# Fitting a nanobody to a bacterial STAS domain protein

A methionine on one of the target's helices offers a binder a flexible, oily side chain in a neighbourhood full of charged residues. The target is a bacterial STAS domain-containing protein, and the binder is a nanobody of 120 residues. Every structure and binding outcome here comes from prediction, and none has been measured.

Target sequence: MLKITRVTGTGTTTLMVSGRIRAEELPDLRRSVEAEPTRDVVLDLSEVSLVDVEVVRFLLHCEMQGIRLAHCPAYVREWMVREKRPP

Starting nanobody: QVQLVESGGGLVQAGGSLRLSCAASGSIFRLWLMGWYRQAPGKQREVVATSLSEDYTYYADSVKGRFTISRDNDKNTVDLQMNNLKPEDTADYYCRALELLPSGDLIDYWGQGTQVTVSS

Folding the sequences together gives this model.
């Protein structure tokens, strides 16, 4: 189950993401990210337990667009590295 | 530690071109993302263009078609060719790099910035 908690500091918004994130939860996560009009957003992934490939691709896209990923689990980061290689 | 040094900024007339260059030096394991950000007076910093290590690129909508990011992995440089410049492109331009450590952790580095001024 996906849970997103928004923490606003001076100049930066942190979205604390917890639980399992599957493709069906991506619309909610995407809306939360896009609700921040600047790209000064941090996604904190310290409590994320499970992702699928569509989520990995979304995280890659976020990072390229200037969104920071904090505490990304090692297996997720490894998957991101592998996923960006073209076939 | 990685140091980022930008160059190429300056004053240019609208419609003109500039090329920004950023060189990463120091003890480098693996540069994951390199890119360019900008901040105009009174505005928040925004992404301009980014490149992952395998020629995977992103451009902000406001610069797409006018700006080109390029990387040289042998020299650890990232350049931004800026064509058809507009007054709204006036900003401090910052180089950014993310270093990917063997642990999977990222280290975020920022350059000192280079000023671009586009006169009408």
């Amino acid at each position: 189950m996906l849970k997103i908690t928004r923490v606003t500091g001076t100049g930066t918004t942190t979205l604390m993401v917890s639980g399992r994130i599957r493709a069906e939860e991506l619309p909610d996560l995407r809306r939360s990210v896009e609700a921040e009009p600047t790209r000064d957003v941090v996604l904190d992934l310290s409590e994320v337990s499970l992702v699928d490939v569509e989520v990995v691709r979304f995280l890659l896209h976020c990072e390229m667009q200037g969104i920071r990923l904090a505490h990304c689990p090692a297996y997720v980061r490894e998957w991101m590295v592998r996923e960006k290689r073209p076939p | 530690q990685v140091q980022l040094v930008e160059s190429g900024g300056g004053l240019v007339q609208a419609g003109g071109s500039l090329r920004l260059s950023c060189a990463a030096s120091g003890s480098i394991f693996r540069l994951w993302l390199m890119g360019w950000y900008r901040q105009a007076p009174g505005k928040q910093r925004e992404v301009v263009a980014t490149s992952l290590s395998e020629d995977y690129t992103y451009y902000a909508d406001s610069v797409k078609g006018r700006f080109t990011i390029s990387r040289d992995n042998d020299k650890n440089t990232v350049d931004l060719q800026m064509n058809n410049l507009k007054p709204e492109d006036t900003a401090d331009y910052y180089c950014r790099a993310l270093e990917l450590l063997p642990s999977g952790d990222l280290i975020d580095y920022w350059g000192q910035g280079t000023q671009v001024t586009v006169s009408s």

Residues are numbered sequentially along each chain, without an antibody numbering scheme. The methionine is the target's M64. The binder's CDR2 loop lays L52, Y56 and Y58 against it, while T50 hydrogen-bonds to its backbone. In CDR1, W32 rests on the target's L60, V81 and K84 and hydrogen-bonds to E63. In CDR3, L100 and L106 meet the target's R77.

Each design is built from, and compared with, the reference: the best design so far, initially the starting nanobody.

## 1. T50→R, L52→P and T57→K

What do T50→R, L52→P and T57→K do to the strength of the complex? They weaken it greatly in the prediction, and no reliable pose emerges. In the reference, T50 and L52 both engage the target's M64, which T57 only grazes. Arginine may crowd the methionine and proline may distort CDR2, but their effects cannot be separated.

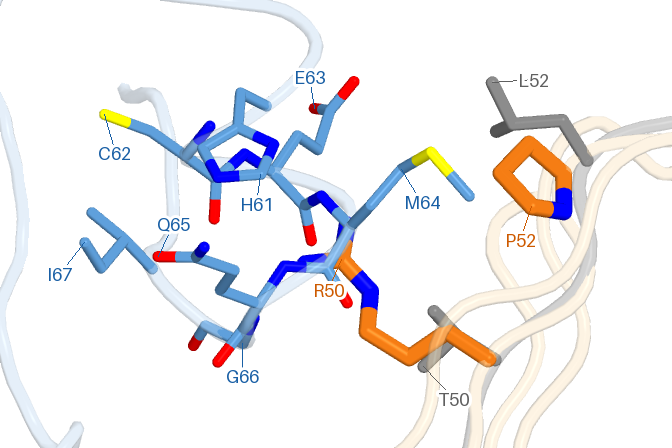
L52→P and T50→R are overlaid on the reference pose near target E63, M64 and Q65, with old side chains gray, new ones orange and target residues blue. Throughout, dashed lines are the polar contacts of just the one model drawn; the discussion ignores those that don't recur across predictions.

## 2. L52→I, Y58→S and L106→F

How would you summarise the effect of L52→I, Y58→S and L106→F? Predicted binding is sharply reduced, with no dependable placement on the target. All three original residues make contact: L52 with the target's M64, Y58 with M64 and Q65, and L106 with R77. Serine removes a broad ring, though either of the other shape changes could also matter.

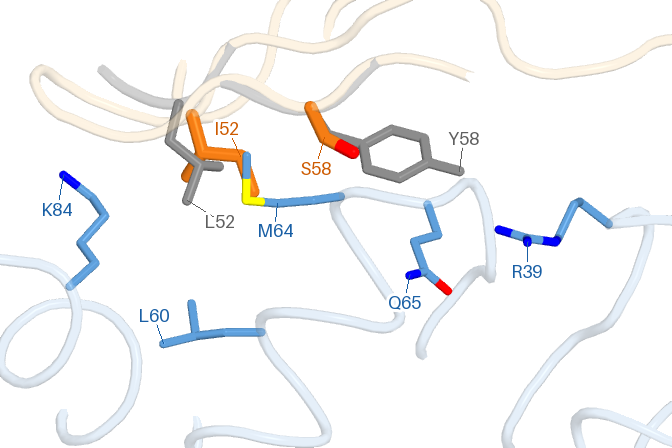
L52→I and Y58→S are overlaid on the reference pose near target L60, M64 and Q65.

## 3. W32→L, S53→Y and E54→D

Where does the design with W32→L, S53→Y and E54→D stand? It is predicted to fall far behind the reference, and its pose is uncertain. Of these binder residues, only W32 has steady contacts. Leucine can neither match its spread over the target's L60, V81 and K84 nor hydrogen-bond to E63, making it a plausible but unproven cause.

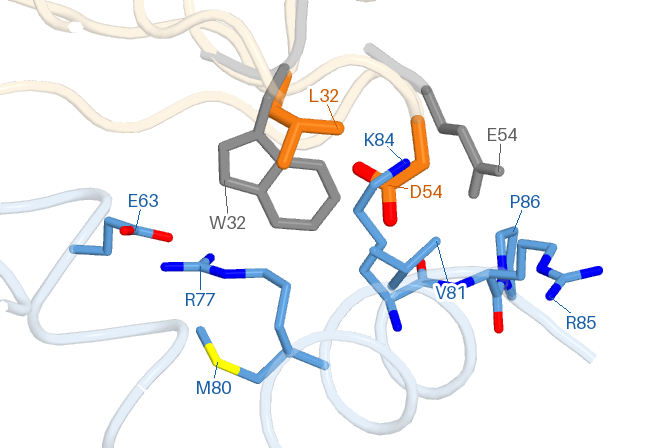
W32→L and E54→D are overlaid on the reference pose near target E63, V81 and K84.

## 4. E54→F

What happens to binding with E54→F? It is expected to go down, and the model cannot settle on a pose. The binder's E54 has no steady partner, so lost contacts do not explain this. Its negative charge may suit the basic stretch around the target's K84 and R85.

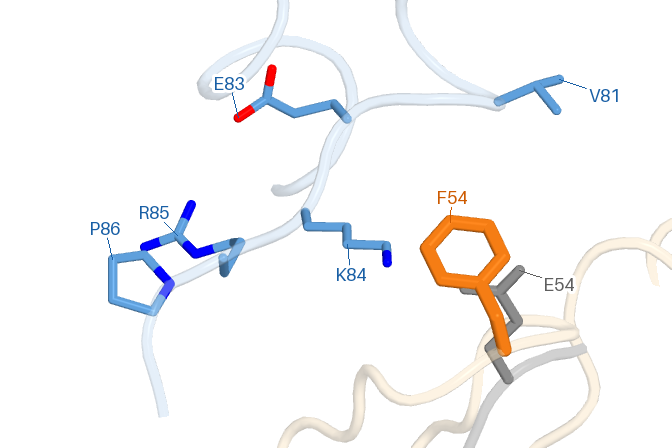
E54→F is shown with target V81, K84 and R85.

## 5. L33→Y

What does L33→Y do to the complex? It weakens it severely in the model, leaving no trustworthy pose. This CDR1 leucine only brushes the target's E63 and M64. A light contact need not mean spare room, and tyrosine's longer, rigid ring may not fit.

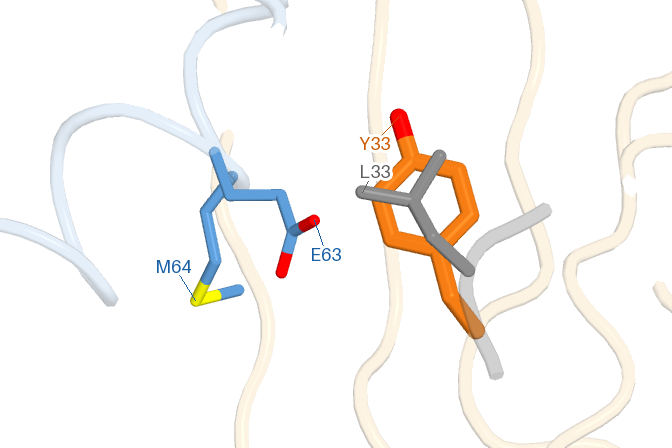
L33→Y is shown with target E63 and M64.

## 6. L98→A

What is the binding consequence of L98→A? Predicted binding is enhanced, and this design becomes the reference. The CDR3 leucine grazes the target's E63, whereas alanine makes no steady contact. The gains lie elsewhere: the binder's W32 reaches the target's M80, and the backbone of binder G104 hydrogen-bonds to target R77. Trimming an oily group beside a charged one perhaps lets the loops settle better.

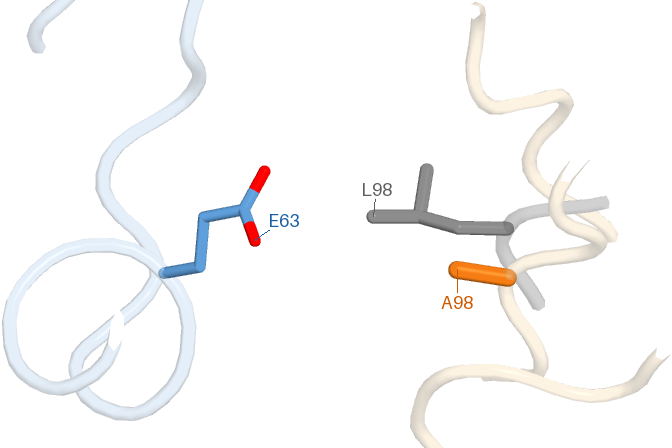
L98→A is shown with target E63.

## 7. W32→D, Y58→L and L106→Y

Where do W32→D, Y58→L and L106→Y leave the binder? Far behind the reference in the prediction, without a credible pose. Aspartate replaces a ring that covers the target's L60, M80, V81 and K84, and may repel E63. The binder's contacts with M64 and Q65 through Y58, and with R77 through L106, are also altered, so no single cause stands out.

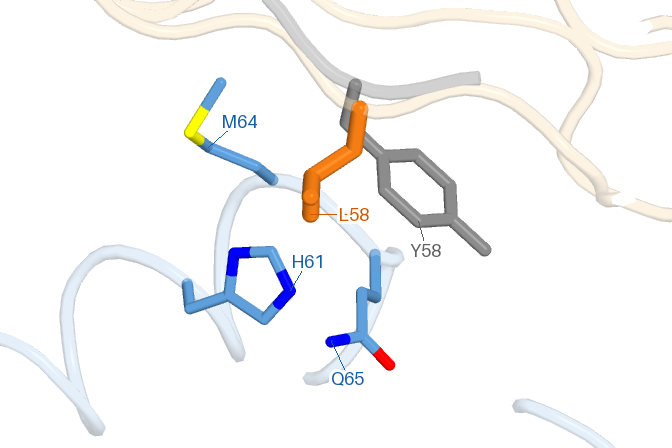
Y58→L is overlaid on the reference pose near target H61, M64 and Q65.

## 8. S53→Y

What happens to binding with S53→Y? It is predicted to drop. Serine has no steady partner, and the new CDR2 tyrosine lies against the target's K84. However, the binder's W32 loses touch with the target's M80. In this setting, the added contact may cost a better fit elsewhere.

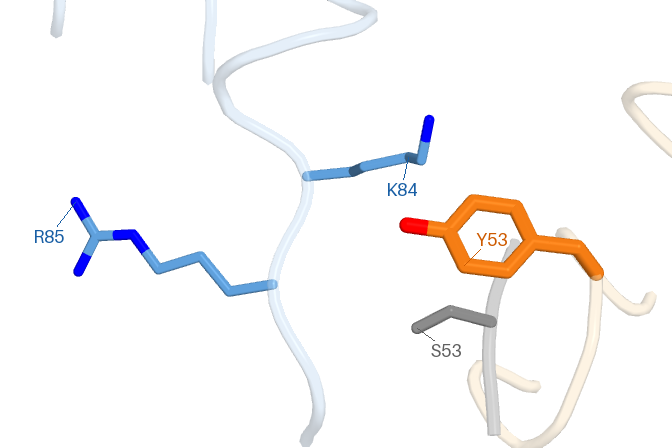
S53→Y is shown with target K84 and R85.

## 9. T50→Y

What does T50→Y do to the strength of the complex? It cuts the predicted strength heavily, and no convincing pose remains. The binder's small threonine both touches the target's M64 and hydrogen-bonds to its backbone. Tyrosine keeps a hydroxyl but holds it much farther out, on a ring probably too large for this space.

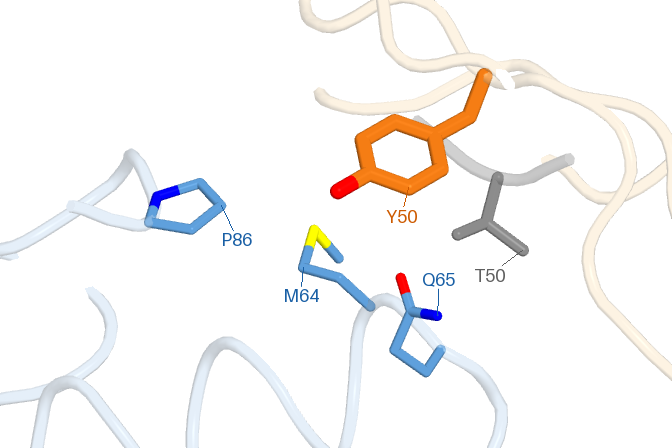
T50→Y is shown with target M64 and Q65.

## 10. T50→L, T57→I and L100→E

How do T50→L, T57→I and L100→E affect binding? They greatly reduce it in the prediction, and the pose is unresolved. Leucine cannot make T50's hydrogen bond to the target's M64, while T57 has little contact to lose. Glutamate at binder position 100 could in principle pair with the target's R77, but no such benefit shows in this combination.

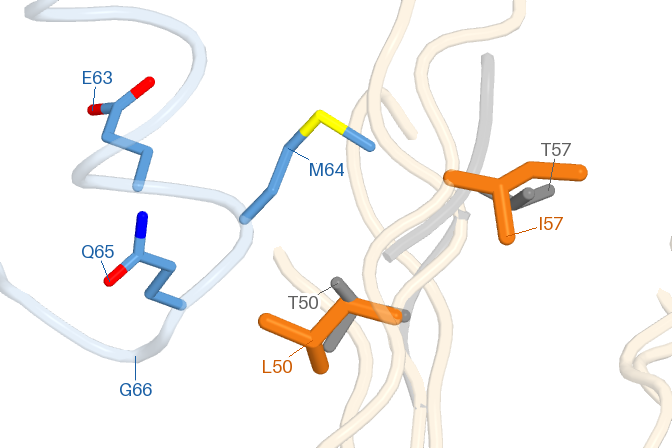
T50→L and T57→I are overlaid on the reference pose near target E63, M64 and Q65.

## 11. D55→L, Y56→H and T57→S

Where does the design with D55→L, Y56→H and T57→S rank? Its predicted binding is far behind the reference, with no secure pose. Only Y56 among these CDR2 residues sits firmly on the target, at M64. Histidine's smaller, more polar ring may cover methionine poorly, although it is not tested alone.

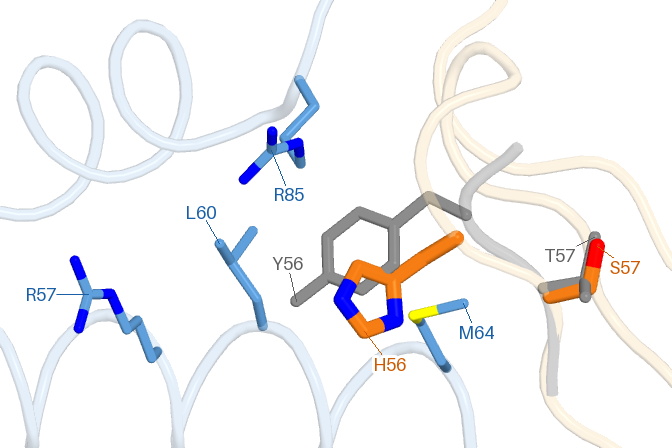
Y56→H and T57→S are overlaid on the reference pose near target L60, M64 and R85.

## 12. Y58→D

What happens to binding with Y58→D? It is expected to decline. Aspartate still touches the target's M64 but no longer Q65. The binder's V47 also leaves Q65, and T50 loses its hydrogen bond to M64. New contacts with the target's E63, from binder R96 and L106, apparently do not compensate, suggesting that the tyrosine helps seat its neighbours.

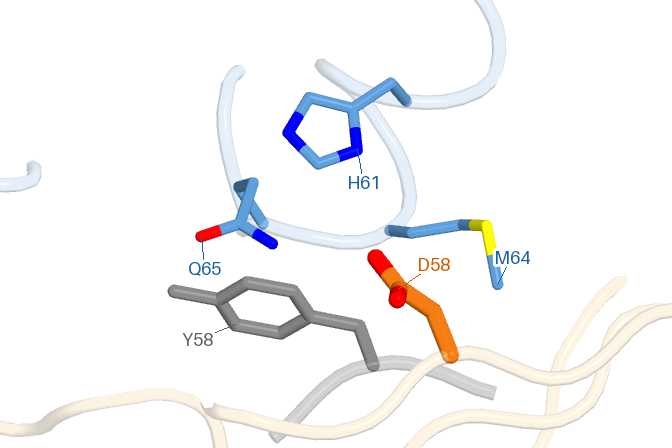
Y58→D is shown with target H61, M64 and Q65.

## 13. T50→V, S53→Y and D55→W

What do T50→V, S53→Y and D55→W do to the complex? They strengthen it in the prediction, and all three pass into the new reference. Where the binder's D55 has no steady partner, tryptophan lies against the target's R85 and P86, whose flat or nonpolar surfaces suit a broad ring. Y53 only skims the target's V81 and R85.

Valine, similar in shape to threonine, keeps touching the target's M64 but gives up the hydrogen bond. The binder's framework Y37 now bonds to that backbone, R96 bonds to the backbone of target E63, and Y58 reaches target H61. The binder's W32 loses its bond to E63 and its contacts with M80 and K84. With so much rearranged, the credit belongs to the combination.

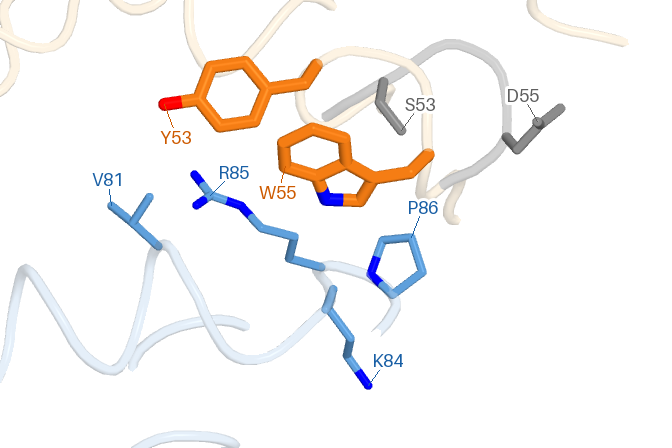
D55→W and S53→Y are shown near target V81, K84, R85 and P86, with the old binder overlaid on the new pose.

## 14. R30→D

What is the effect of R30→D on binding? Predicted binding is enhanced, so the substitution joins the reference. Neither side chain at this CDR1 position touches the target steadily, though the binder's W32 gains contact with the target's E63. The contacts explain little here. Swapping a positive charge for a negative one may suit a site rich in arginine and lysine.

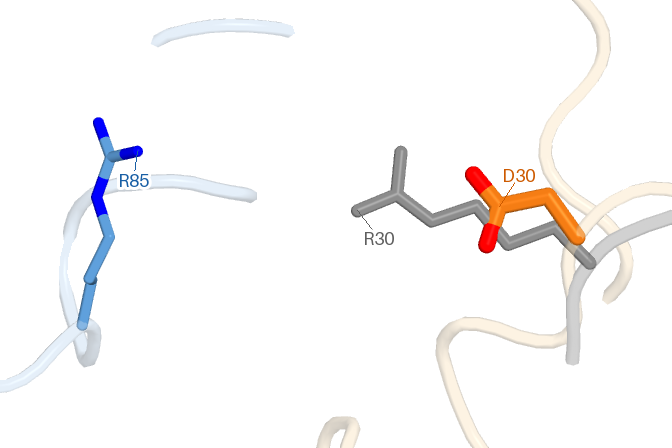
R30→D is shown with target R85.

## 15. W55→V

Where does W55→V stand relative to the reference? Far behind it, by prediction. The tryptophan spans the target's K84, R85 and P86, while valine scarcely reaches K84. The binder's W32, L33 and L100 also lose contact with the target's E63, M64 and V81, respectively. Being hydrophobic seems insufficient at this position without reach and breadth.

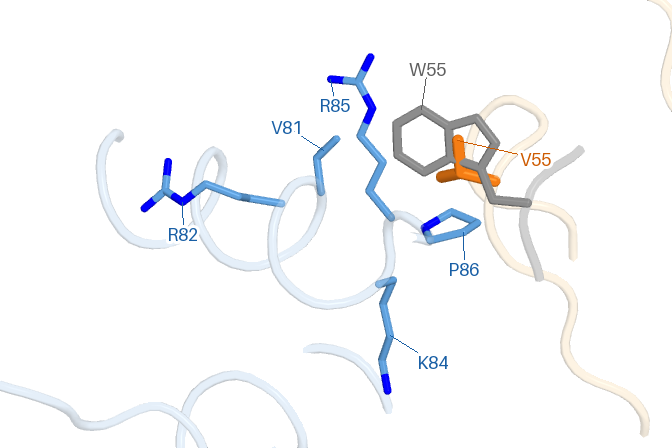
W55→V is shown with target K84, R85 and P86.

## 16. V50→L

What happens to binding with V50→L? It is predicted to fall steeply. Leucine still touches the target's M64, but the binder's L33 loses M64, L52 loses L60, and Y58 loses H61. One extra carbon and a different branch point may be enough to push the neighbours off the helix, consistent with the other large residues tried here.

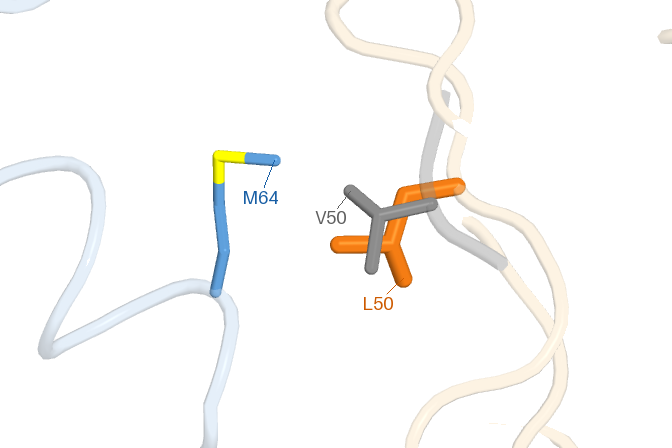
V50→L is shown with target M64.

## 17. Y56→W, Y58→F and R96→S

What do Y56→W, Y58→F and R96→S do to the complex? They weaken it drastically in the model, which finds no reliable pose. The binder's Y56 covers the target's M64 and K84, Y58 covers H61 and M64, and R96 bonds to the backbone of E63. Both rings stay aromatic, but added bulk, a missing hydroxyl or serine's short reach could each contribute.

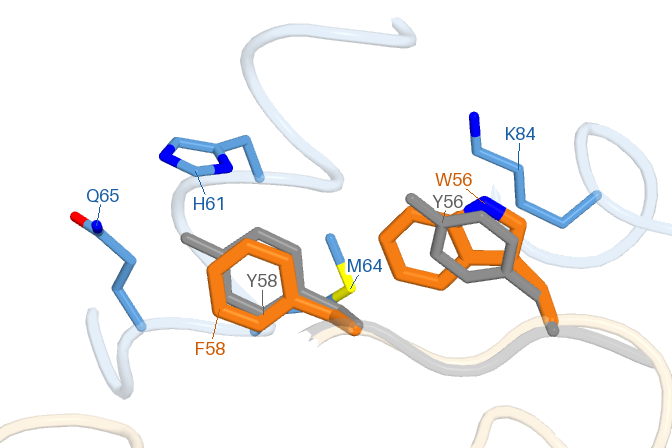
Y56→W and Y58→F are overlaid on the reference pose near target H61, M64 and K84.

## 18. W55→D

How would you summarise the effect of W55→D? Predicted binding is greatly reduced. Restoring the original aspartate leaves only glancing contact with the target's R85 and P86. The binder's W32 again loses target E63, and L100 loses target V81. Opposite charge evidently cannot replace the ring's surface, which supports a role for W55 in the gain of design 13.

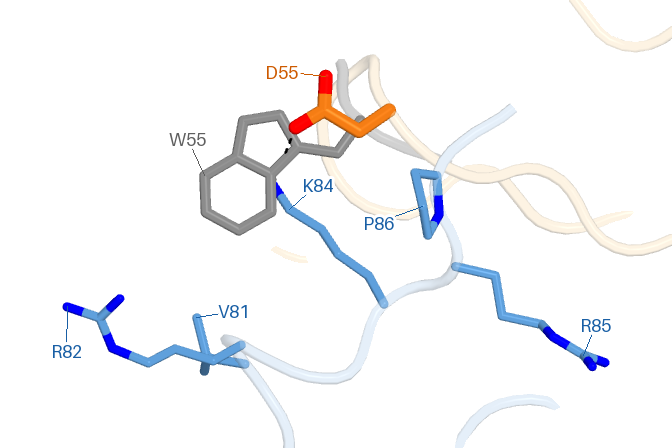
W55→D is shown with target K84, R85 and P86.

## 19. Y56→K

Where does Y56→K leave the binder? Far behind the reference in predicted binding, with no dependable pose. The tyrosine lies against the target's M64 and K84. Lysine offers methionine no flat face and brings a positive charge toward another lysine, and either could be costly.

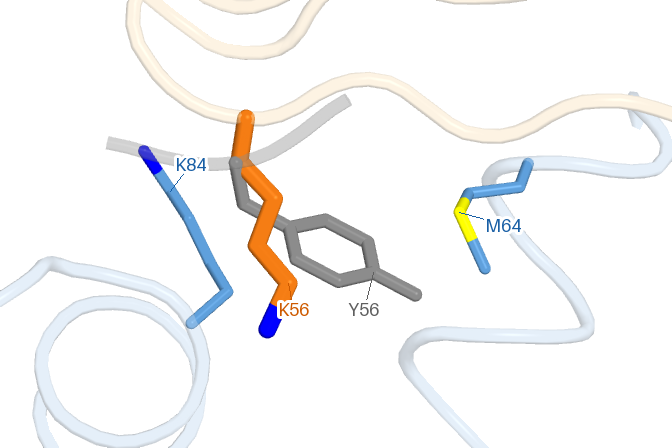
Y56→K is shown with target M64 and K84.

## What the target wants

The best design overall is design 14, carrying R30→D, T50→V, S53→Y, D55→W and L98→A. It is predicted to bind far better than the starting nanobody, with a confidently modelled interface.

Final nanobody: QVQLVESGGGLVQAGGSLRLSCAASGSIFDLWLMGWYRQAPGKQREVVAVSLYEWYTYYADSVKGRFTISRDNDKNTVDLQMNNLKPEDTADYYCRAAELLPSGDLIDYWGQGTQVTVSS

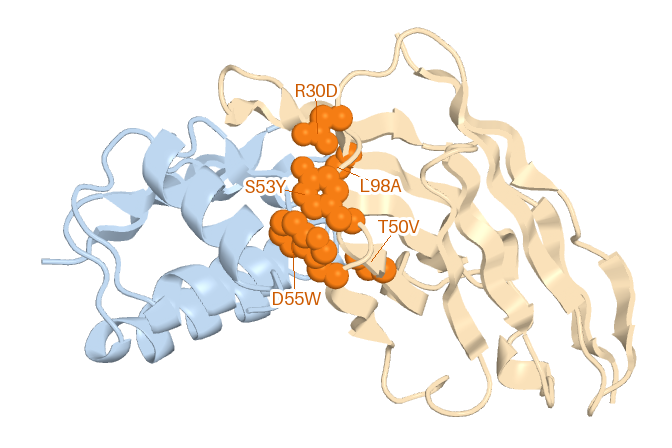
The whole final complex shows the target in pale blue, the binder in pale orange and the side chains changed from the start as orange spheres.

The predictions favor a close nonpolar enclosure around the target's M64, built from the binder's L33, Y37, V50, L52, Y56 and Y58. Position 50 suits a small, beta-branched side chain, and positions 56 and 58 do best with tyrosine among the residues tried. The binder's Y37 and R96 add hydrogen bonds to the backbone of target M64 and E63.

Around this core, the predictions favor a broad ring at binder position 55 over the target's K84, R85 and P86. The binder's W32 covers target L60, E63 and V81, and L100 and L106 meet target R77, although these three are changed only in combinations. Away from direct contact, alanine is preferred to leucine at binder position 98, and aspartate to arginine at 30.

The predictions argue against extra bulk at binder positions 33 and 50, phenylalanine in place of E54, a short side chain at 55, and charged replacements for the tyrosines flanking the target's methionine.